# A nanobody against a four-helix bundle copper-binding protein

The target is a four-helix bundle copper-binding protein from Moraxellaceae, and the sequence used here may be one domain of it.

Target sequence: MMTNLSDCAKACIECSTACTTCAYTCLKEDVQMMRQCIQNCLECSELCKLCAAFDQHQSALRPDLCALCASACERCYVECSQHQHEHCQICTQACQQCAQACRKMAA

The binder is a nanobody of 115 residues. Both chains are numbered sequentially, without an antibody numbering scheme.

Starting nanobody: QVQLQESGGGLVQPGGSLRLSCAASGSISSIDELGWYRQPPGKQREWVATIDSDDDIEYADSVKGRFAISRDNAKNTVYLQMNDLKPEDTAVYYCNAYTKSSTSWGQGTQVTVSS

This is the structural model for those sequences.
């Protein structure tokens, strides 16, 4: 367990997990209704993985990547918060926390 | 639960100003972050500005220097001062409250920037 994992990296890991779960759970439901949520969750999950990795590497690209990740998280929690499914609500909370952390990192 | 009520939207000419208000009620002590979002015609809702419980403020790049978010804790109200408005600022503006257990939205207020 890494003892100096930043708040941004922790939030990104949790967000990536929640978004992946949400996207696949949505596919098992009404896909037409959940289409935008699925798309946003898949994009958010991938960007969060990269953001966490680059944060751990102390990459010079970290601010730019975190800004993009924050944008993906925002699109995700804005969409997911409009759905009452438990997995959407879990995803909303994780993405909003991640967006908050990423905005501070990119600033 | 947190309830949010927006007001202050309207029609304004380019270069004009508007001040939006969002009154919060209910479980307001649990709020970690308040924010403004907007949904332009035919587009997804997007983040505009946030203020957290420590008064840390963040803005979207597209509004920096033109918009100012502020809070009046005595009135449990968050404001968005919008200056130098442009046609691309036309949207329904939503207030949002984030807590560890929930996310709450207001009903939205229409802002139209048109000559």

The site is almost entirely helical. On the target, Tyr77 and Val78 offer a nonpolar patch, Gln93, Gln96, Gln97 and Gln100 form a polar stretch, and Arg103 and Lys104 supply positive charge. The starting nanobody covers the patch with framework residues such as Tyr37 and Trp105, lays CDR3 along the glutamines, and meets the positive charges with Glu33 from CDR1 and Asp52 and Asp56 from CDR2.

Every structure and effect described here comes from computer prediction rather than measurement. Each variant is made from the current lead, the best design so far, and compared with it. All swaps are in the nanobody.

## CDR3 and the glutamine stretch

The first variant carries Y98W, and its predicted affinity improves on the starting design. The binder's Tyr98 lies against target Gln93 and Gln96, whereas tryptophan reaches across Gln96, Gln97 and Gln100. Glutamine side chains have methylene groups and flat amides that can rest against an aromatic face, so the larger ring plausibly covers this stretch better. The binder's Thr103 also settles against target Gln96, while its Asn96 loses a hydrogen bond to that residue. Y98W is carried forward in the current lead.

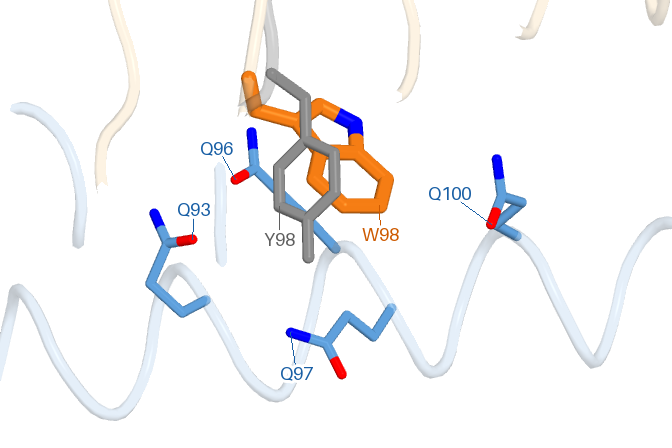
Y98W beside target Gln93, Gln96, Gln97 and Gln100, with the old side chain in gray, the new one in orange and target residues in blue. Each close-up shows one of several predicted models, with close polar atoms joined by dashes; the text counts only contacts that most of the models share.

Combining W98A with T103A gives what is probably a worse binder, according to the prediction. Of the glutamines under the tryptophan, Ala98 retains only target Gln96. The binder's Thr103 had rested on target Thr92 and Gln96 and hydrogen-bonded to Gln93 and Gln96, but alanine has no hydroxyl and touches Tyr77 instead. Nearby, the binder's Asn96 replaces its Tyr37 as hydrogen-bond partner to target Tyr77. Either swap could be responsible for the decline.

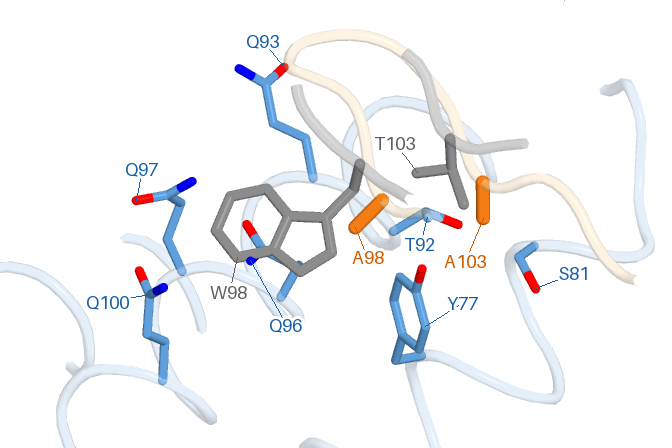
W98A and T103A with target Tyr77, Thr92 and the glutamines from Gln93 to Gln100.

As far as binding the target goes, N96H is predicted to be strongly detrimental. The binder's Asn96, in CDR3, only grazes target Gln96 in the current lead, yet with histidine there the complex can no longer be modelled reliably. A rigid ring may be too bulky for this position, although the contacts do not establish a cause.

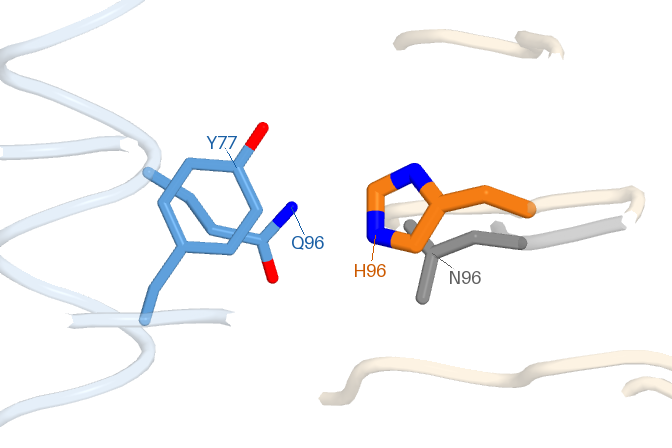
N96H near target Tyr77 and Gln96.

With W98A, S102A and T103A together, predicted affinity declines from the current lead. The binder's Ser102 is a marginal contact for target Gln93, and Ala102 is just as marginal beside Gln89. Otherwise the contacts change as they do in the double alanine variant, so S102A offers no evident rescue.

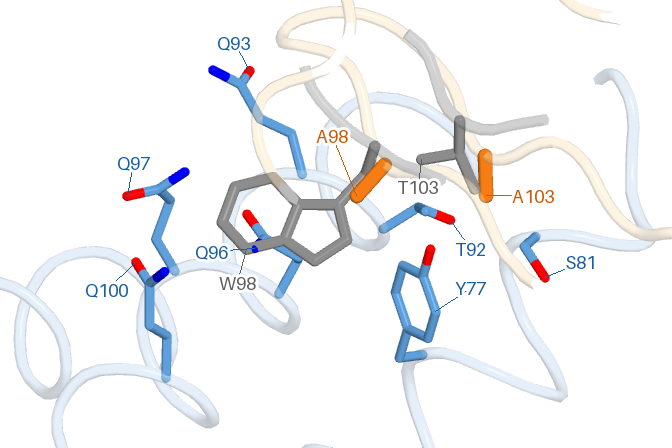
W98A and T103A from the triple variant, with target Tyr77, Thr92, Gln93, Gln96, Gln97 and Gln100.

W98A alone probably makes a worse binder in the model. Alanine again gives up target Gln97 and Gln100. The binder's Thr103, though unchanged, also loses its packing on target Thr92 and its hydrogen bond to Gln96. This variant isolates position 98 and suggests that the large ring both covers the helix and helps seat the rest of CDR3.

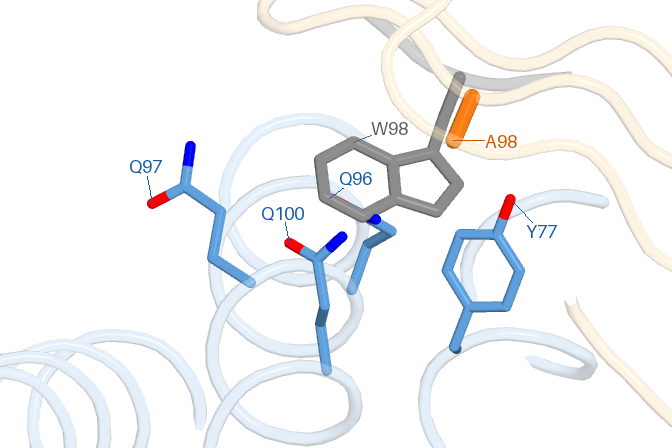
W98A with target Tyr77, Gln96, Gln97 and Gln100.

For binding, the combination of D54F, W98L and S101A is predicted to be highly detrimental. In the current lead, the binder's Asp54 in CDR2 has no lasting target contact, and its Ser101 only brushes target Gln93. Losing the flat face of Trp98 is a plausible cost, but the variant yields no dependable structure, and the three effects cannot be separated.

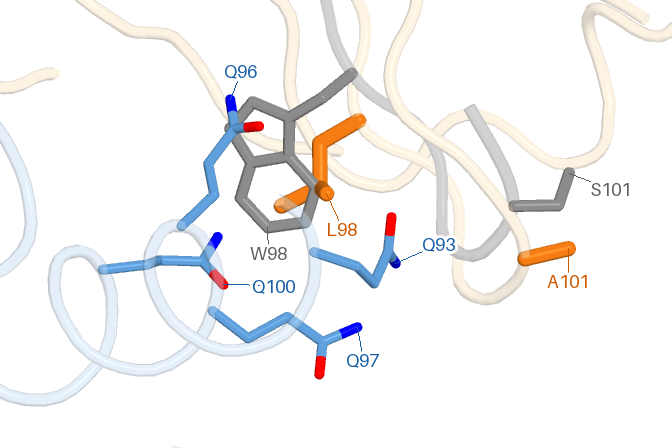
W98L and S101A beside target Gln93, Gln96, Gln97 and Gln100.

## CDR2, the basic patch and neighbouring CDR3

D56Q brings a large decline in predicted affinity. The binder's Asp56 forms a salt bridge with target Lys104, while the neutral glutamine finds no stable partner. Removing negative charge beside a basic patch is a reasonable explanation in this design, though it does not show that this particular bridge is always needed.

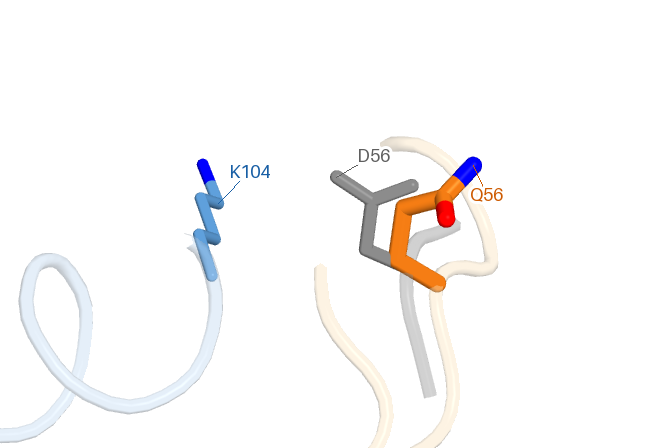
D56Q near target Lys104.

The variant with T50S and N96Y is expected to be a much worse binder. The binder's Thr50 lies at the fringe of target Arg103, its Asn96 at the fringe of target Gln96, and the variant cannot be placed on the target with confidence. Tyrosine fits the idea that position 96 has little room for a ring, but T50S may also contribute.

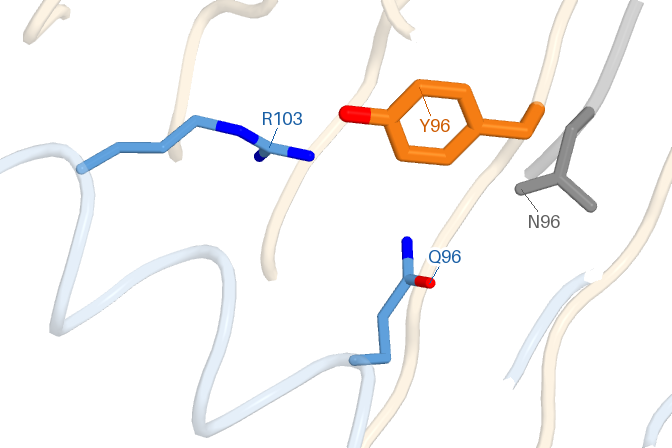
N96Y, with target Gln96 and Arg103 drawn.

Where binding is concerned, pairing D56E with N96H is predicted to do great harm. Glutamate keeps the charge that the binder's Asp56 presents to target Lys104, on a longer side chain, but no trustworthy complex emerges. Since N96H has that effect by itself, this variant says little about D56E.

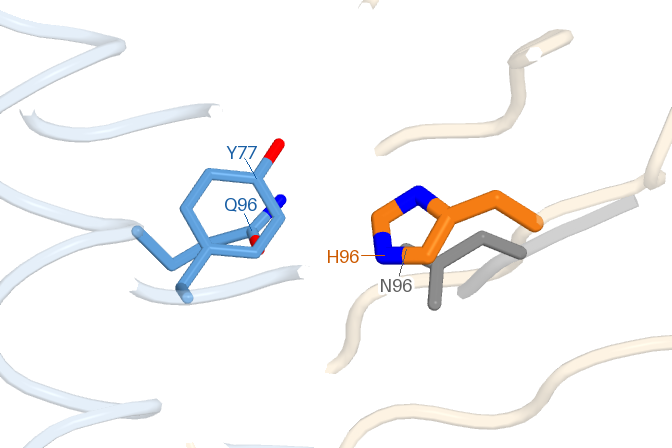
N96H from the double variant, near target Tyr77 and Gln96.

Predicted affinity falls far below the current lead with T50E and T99A. The binder's Thr50 and Thr99 make only glancing contact with target Arg103 and Gln93, respectively. A glutamate near an arginine might seem attractive, yet the binding arrangement becomes uncertain. The contacts do not explain why, or which swap matters.

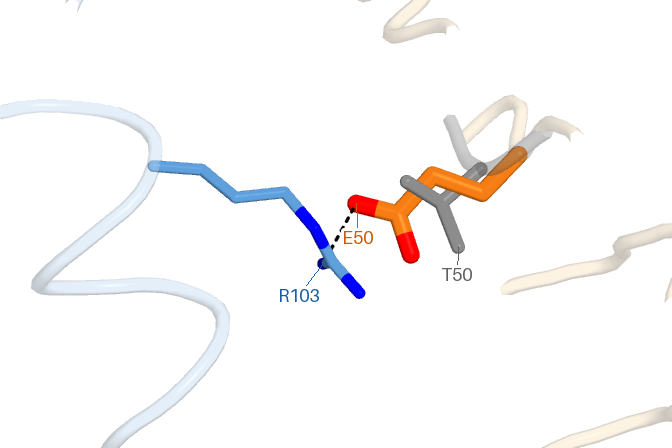
T50E near target Arg103.

T103H, in CDR3, probably gives a worse binder by the same prediction. Histidine abandons the threonine's contacts with target Thr92, Gln93 and Gln96, instead leaning on Ser81 and hydrogen-bonding to its backbone. The binder's Trp98 shifts from target Gln97 and Gln100 toward Tyr77 and Thr92. A side chain this large may fit only by rearranging the loop.

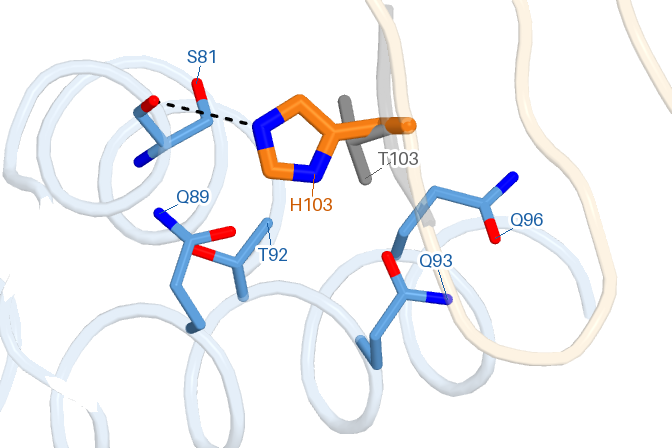
T103H among target Ser81, Gln89, Thr92, Gln93 and Gln96.

As for binding the target, D52R is modelled as severely detrimental. The binder's Asp52 forms a salt bridge with target Lys104, and the arginine variant has no credible bound arrangement. The swap puts a long, positive side chain beside a positive target residue, so repulsion and crowding are both likely causes.

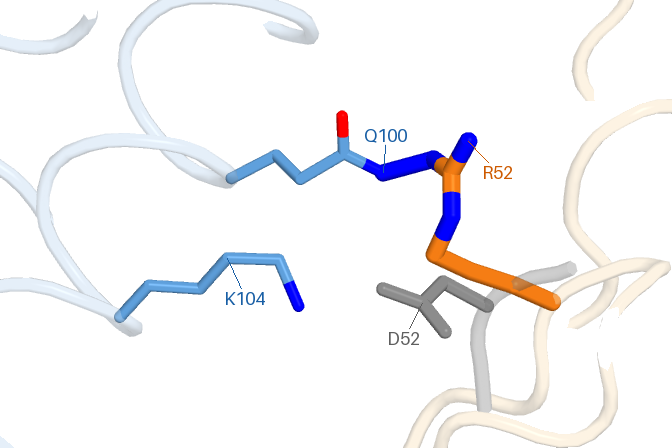
D52R near target Gln100 and Lys104.

Together, T50R, D54W and E58A cause a steep decline in predicted affinity. The binder's Glu58 had rested against target Arg103, with Thr50 at its edge and Asp54 making no persistent contact. The variant removes two negative charges and adds a positive one, which would be expected to suit the basic patch poorly. Its placement is too uncertain to single out any swap.

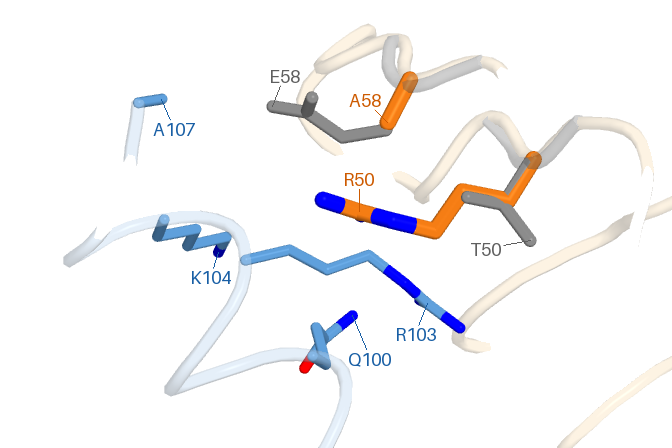
T50R and E58A, with the variant laid onto the earlier design's pose, beside target Gln100, Arg103, Lys104 and Ala107.

## The three loops across the helical face

The variant with I31L, E58Q and S101P is probably a better binder, as modelled. The binder's position 31, in CDR1, has no sustained target contact with either side chain. Its Gln58 lies against target Arg103 as the glutamate did, so that contact does not require a charge. Where Ser101 only skimmed target Gln93, Pro101 hydrogen-bonds to it through the backbone, perhaps because proline stiffens CDR3 in a suitable shape.

Hydrogen bonds also appear from the binder's Asp32 backbone to target Gln100, from its Asn96 to Gln96, and from its Trp98 to Gln93. The bridge between binder Asp56 and target Lys104 disappears, so that bridge is evidently dispensable here. No single swap can take the credit, and all three pass into the current lead.

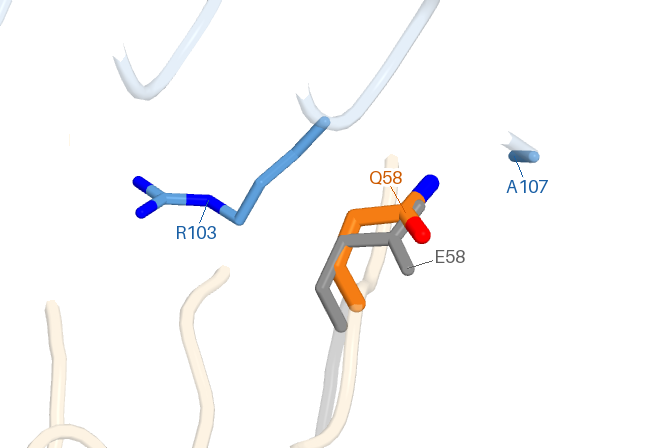
E58Q beside target Arg103 and Ala107.

As far as binding goes, Q58F with T103P is predicted to be beneficial. The binder's Phe58 keeps the contact with target Arg103, where an aromatic face could make a cation–π interaction. Pro103 trades the threonine's hydrogen bonds to target Gln93 and Gln96 for packing on Tyr77, Ser81 and Thr92, a space that may suit its compact ring.

In the framework, the binder's Tyr37 moves its hydrogen bond from target Tyr77 to Glu74, and its Gln44 gains one to Asn40. The recently formed bonds from binder Asp32 to Gln100 and binder Asn96 to Gln96 are lost. Both swaps join the current lead, with their separate contributions unknown.

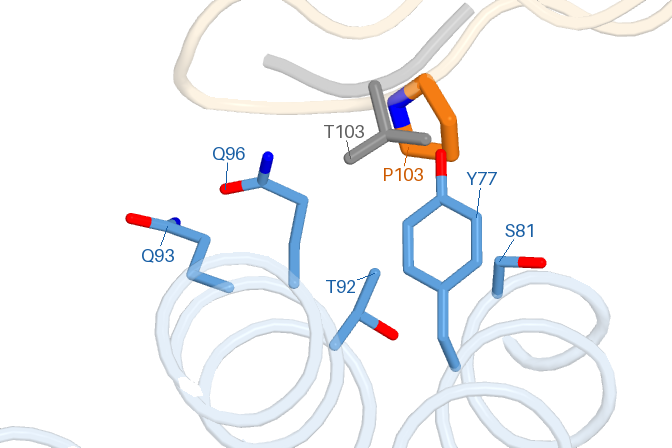
T103P with target Tyr77, Ser81, Thr92, Gln93 and Gln96.

With E33K, D56E and F58N, predicted affinity drops sharply from the current lead. The binder's Glu33 had hydrogen-bonded to target Gln96 and Gln100 and formed a salt bridge with Arg103. The nanobody now sits differently, with Lys33 just reaching target Gln82 and neither Glu56 nor Asn58 holding a contact. Charge reversal beside target Arg103 is a plausible cause, but the loss of the binder's Phe58 ring could matter too.

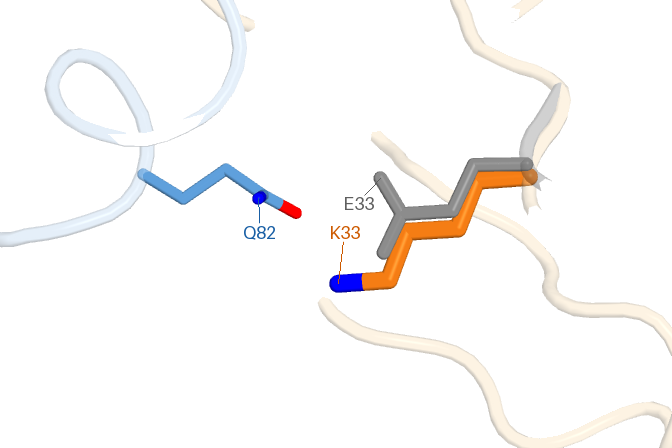
E33K near target Gln82, with the old binder laid onto the new pose.

F58M is expected to make a much worse binder. Methionine still lies against target Arg103, but the binder's Glu33 loses its packing on target Gln100, and its Asp52 loses the salt bridge to Lys104. The flexible side chain may support these neighbours less well than the ring does. Glutamate and glutamine both served here in earlier leads, however, so lack of a ring does not fully explain the size of the drop.

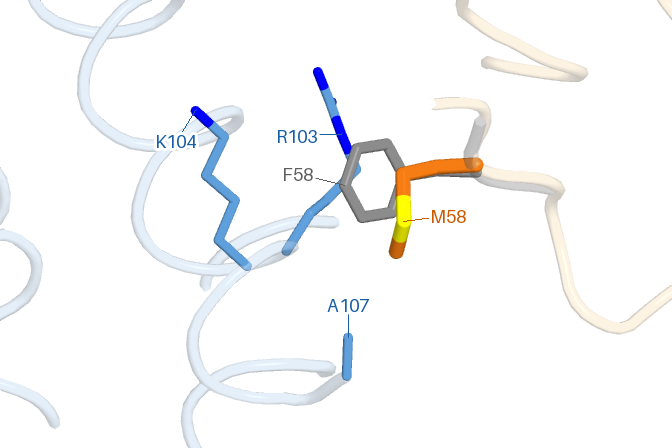
F58M with target Arg103, Lys104 and Ala107.

## The interface as a whole

The best design overall carries I31L, E58F, Y98W, S101P and T103P relative to the start. It is predicted to bind far better than the starting nanobody, and its interface is modelled with confidence.

Final nanobody: QVQLQESGGGLVQPGGSLRLSCAASGSISSLDELGWYRQPPGKQREWVATIDSDDDIFYADSVKGRFAISRDNAKNTVYLQMNDLKPEDTAVYYCNAWTKPSPSWGQGTQVTVSS

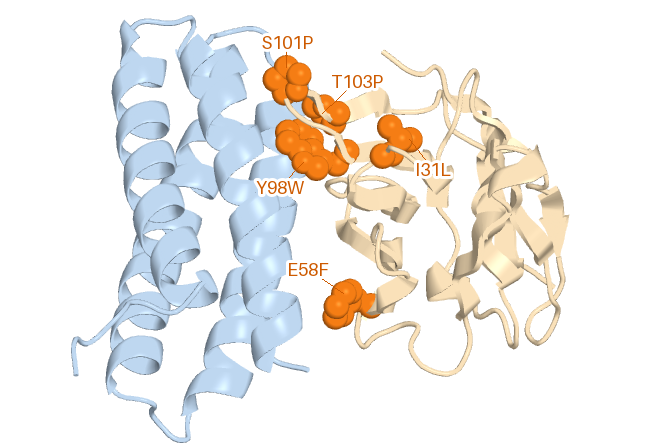
The whole final complex, with the target in pale blue, the binder in pale orange and the side chains that differ from the start as orange spheres.

The predictions favor a broad aromatic side chain at binder position 98, where tryptophan ends up against target Tyr77, Gln93 and Gln96. They favor a small asparagine at binder position 96, which finally hydrogen-bonds to target Tyr77. Prolines at binder positions 101 and 103 suit CDR3, although each is tested only alongside other swaps.

At the target's basic patch, the preferred design keeps the acidic Glu33 opposite Arg103 and Asp52 opposite Lys104, and sets Phe58 against Arg103. The binder's Asp56 is also worth retaining, even though its salt bridge does not persist. The framework's Tyr37, Arg45, Trp47 and Trp105 cover target Glu74, Tyr77 and Val78 in the model, but no variant tests them.

The predictions argue against shrinking the binder's Trp98, placing a bulky ring at its position 96 or histidine at 103, replacing Phe58 with methionine, and bringing positive charge toward the target's Arg103 and Lys104.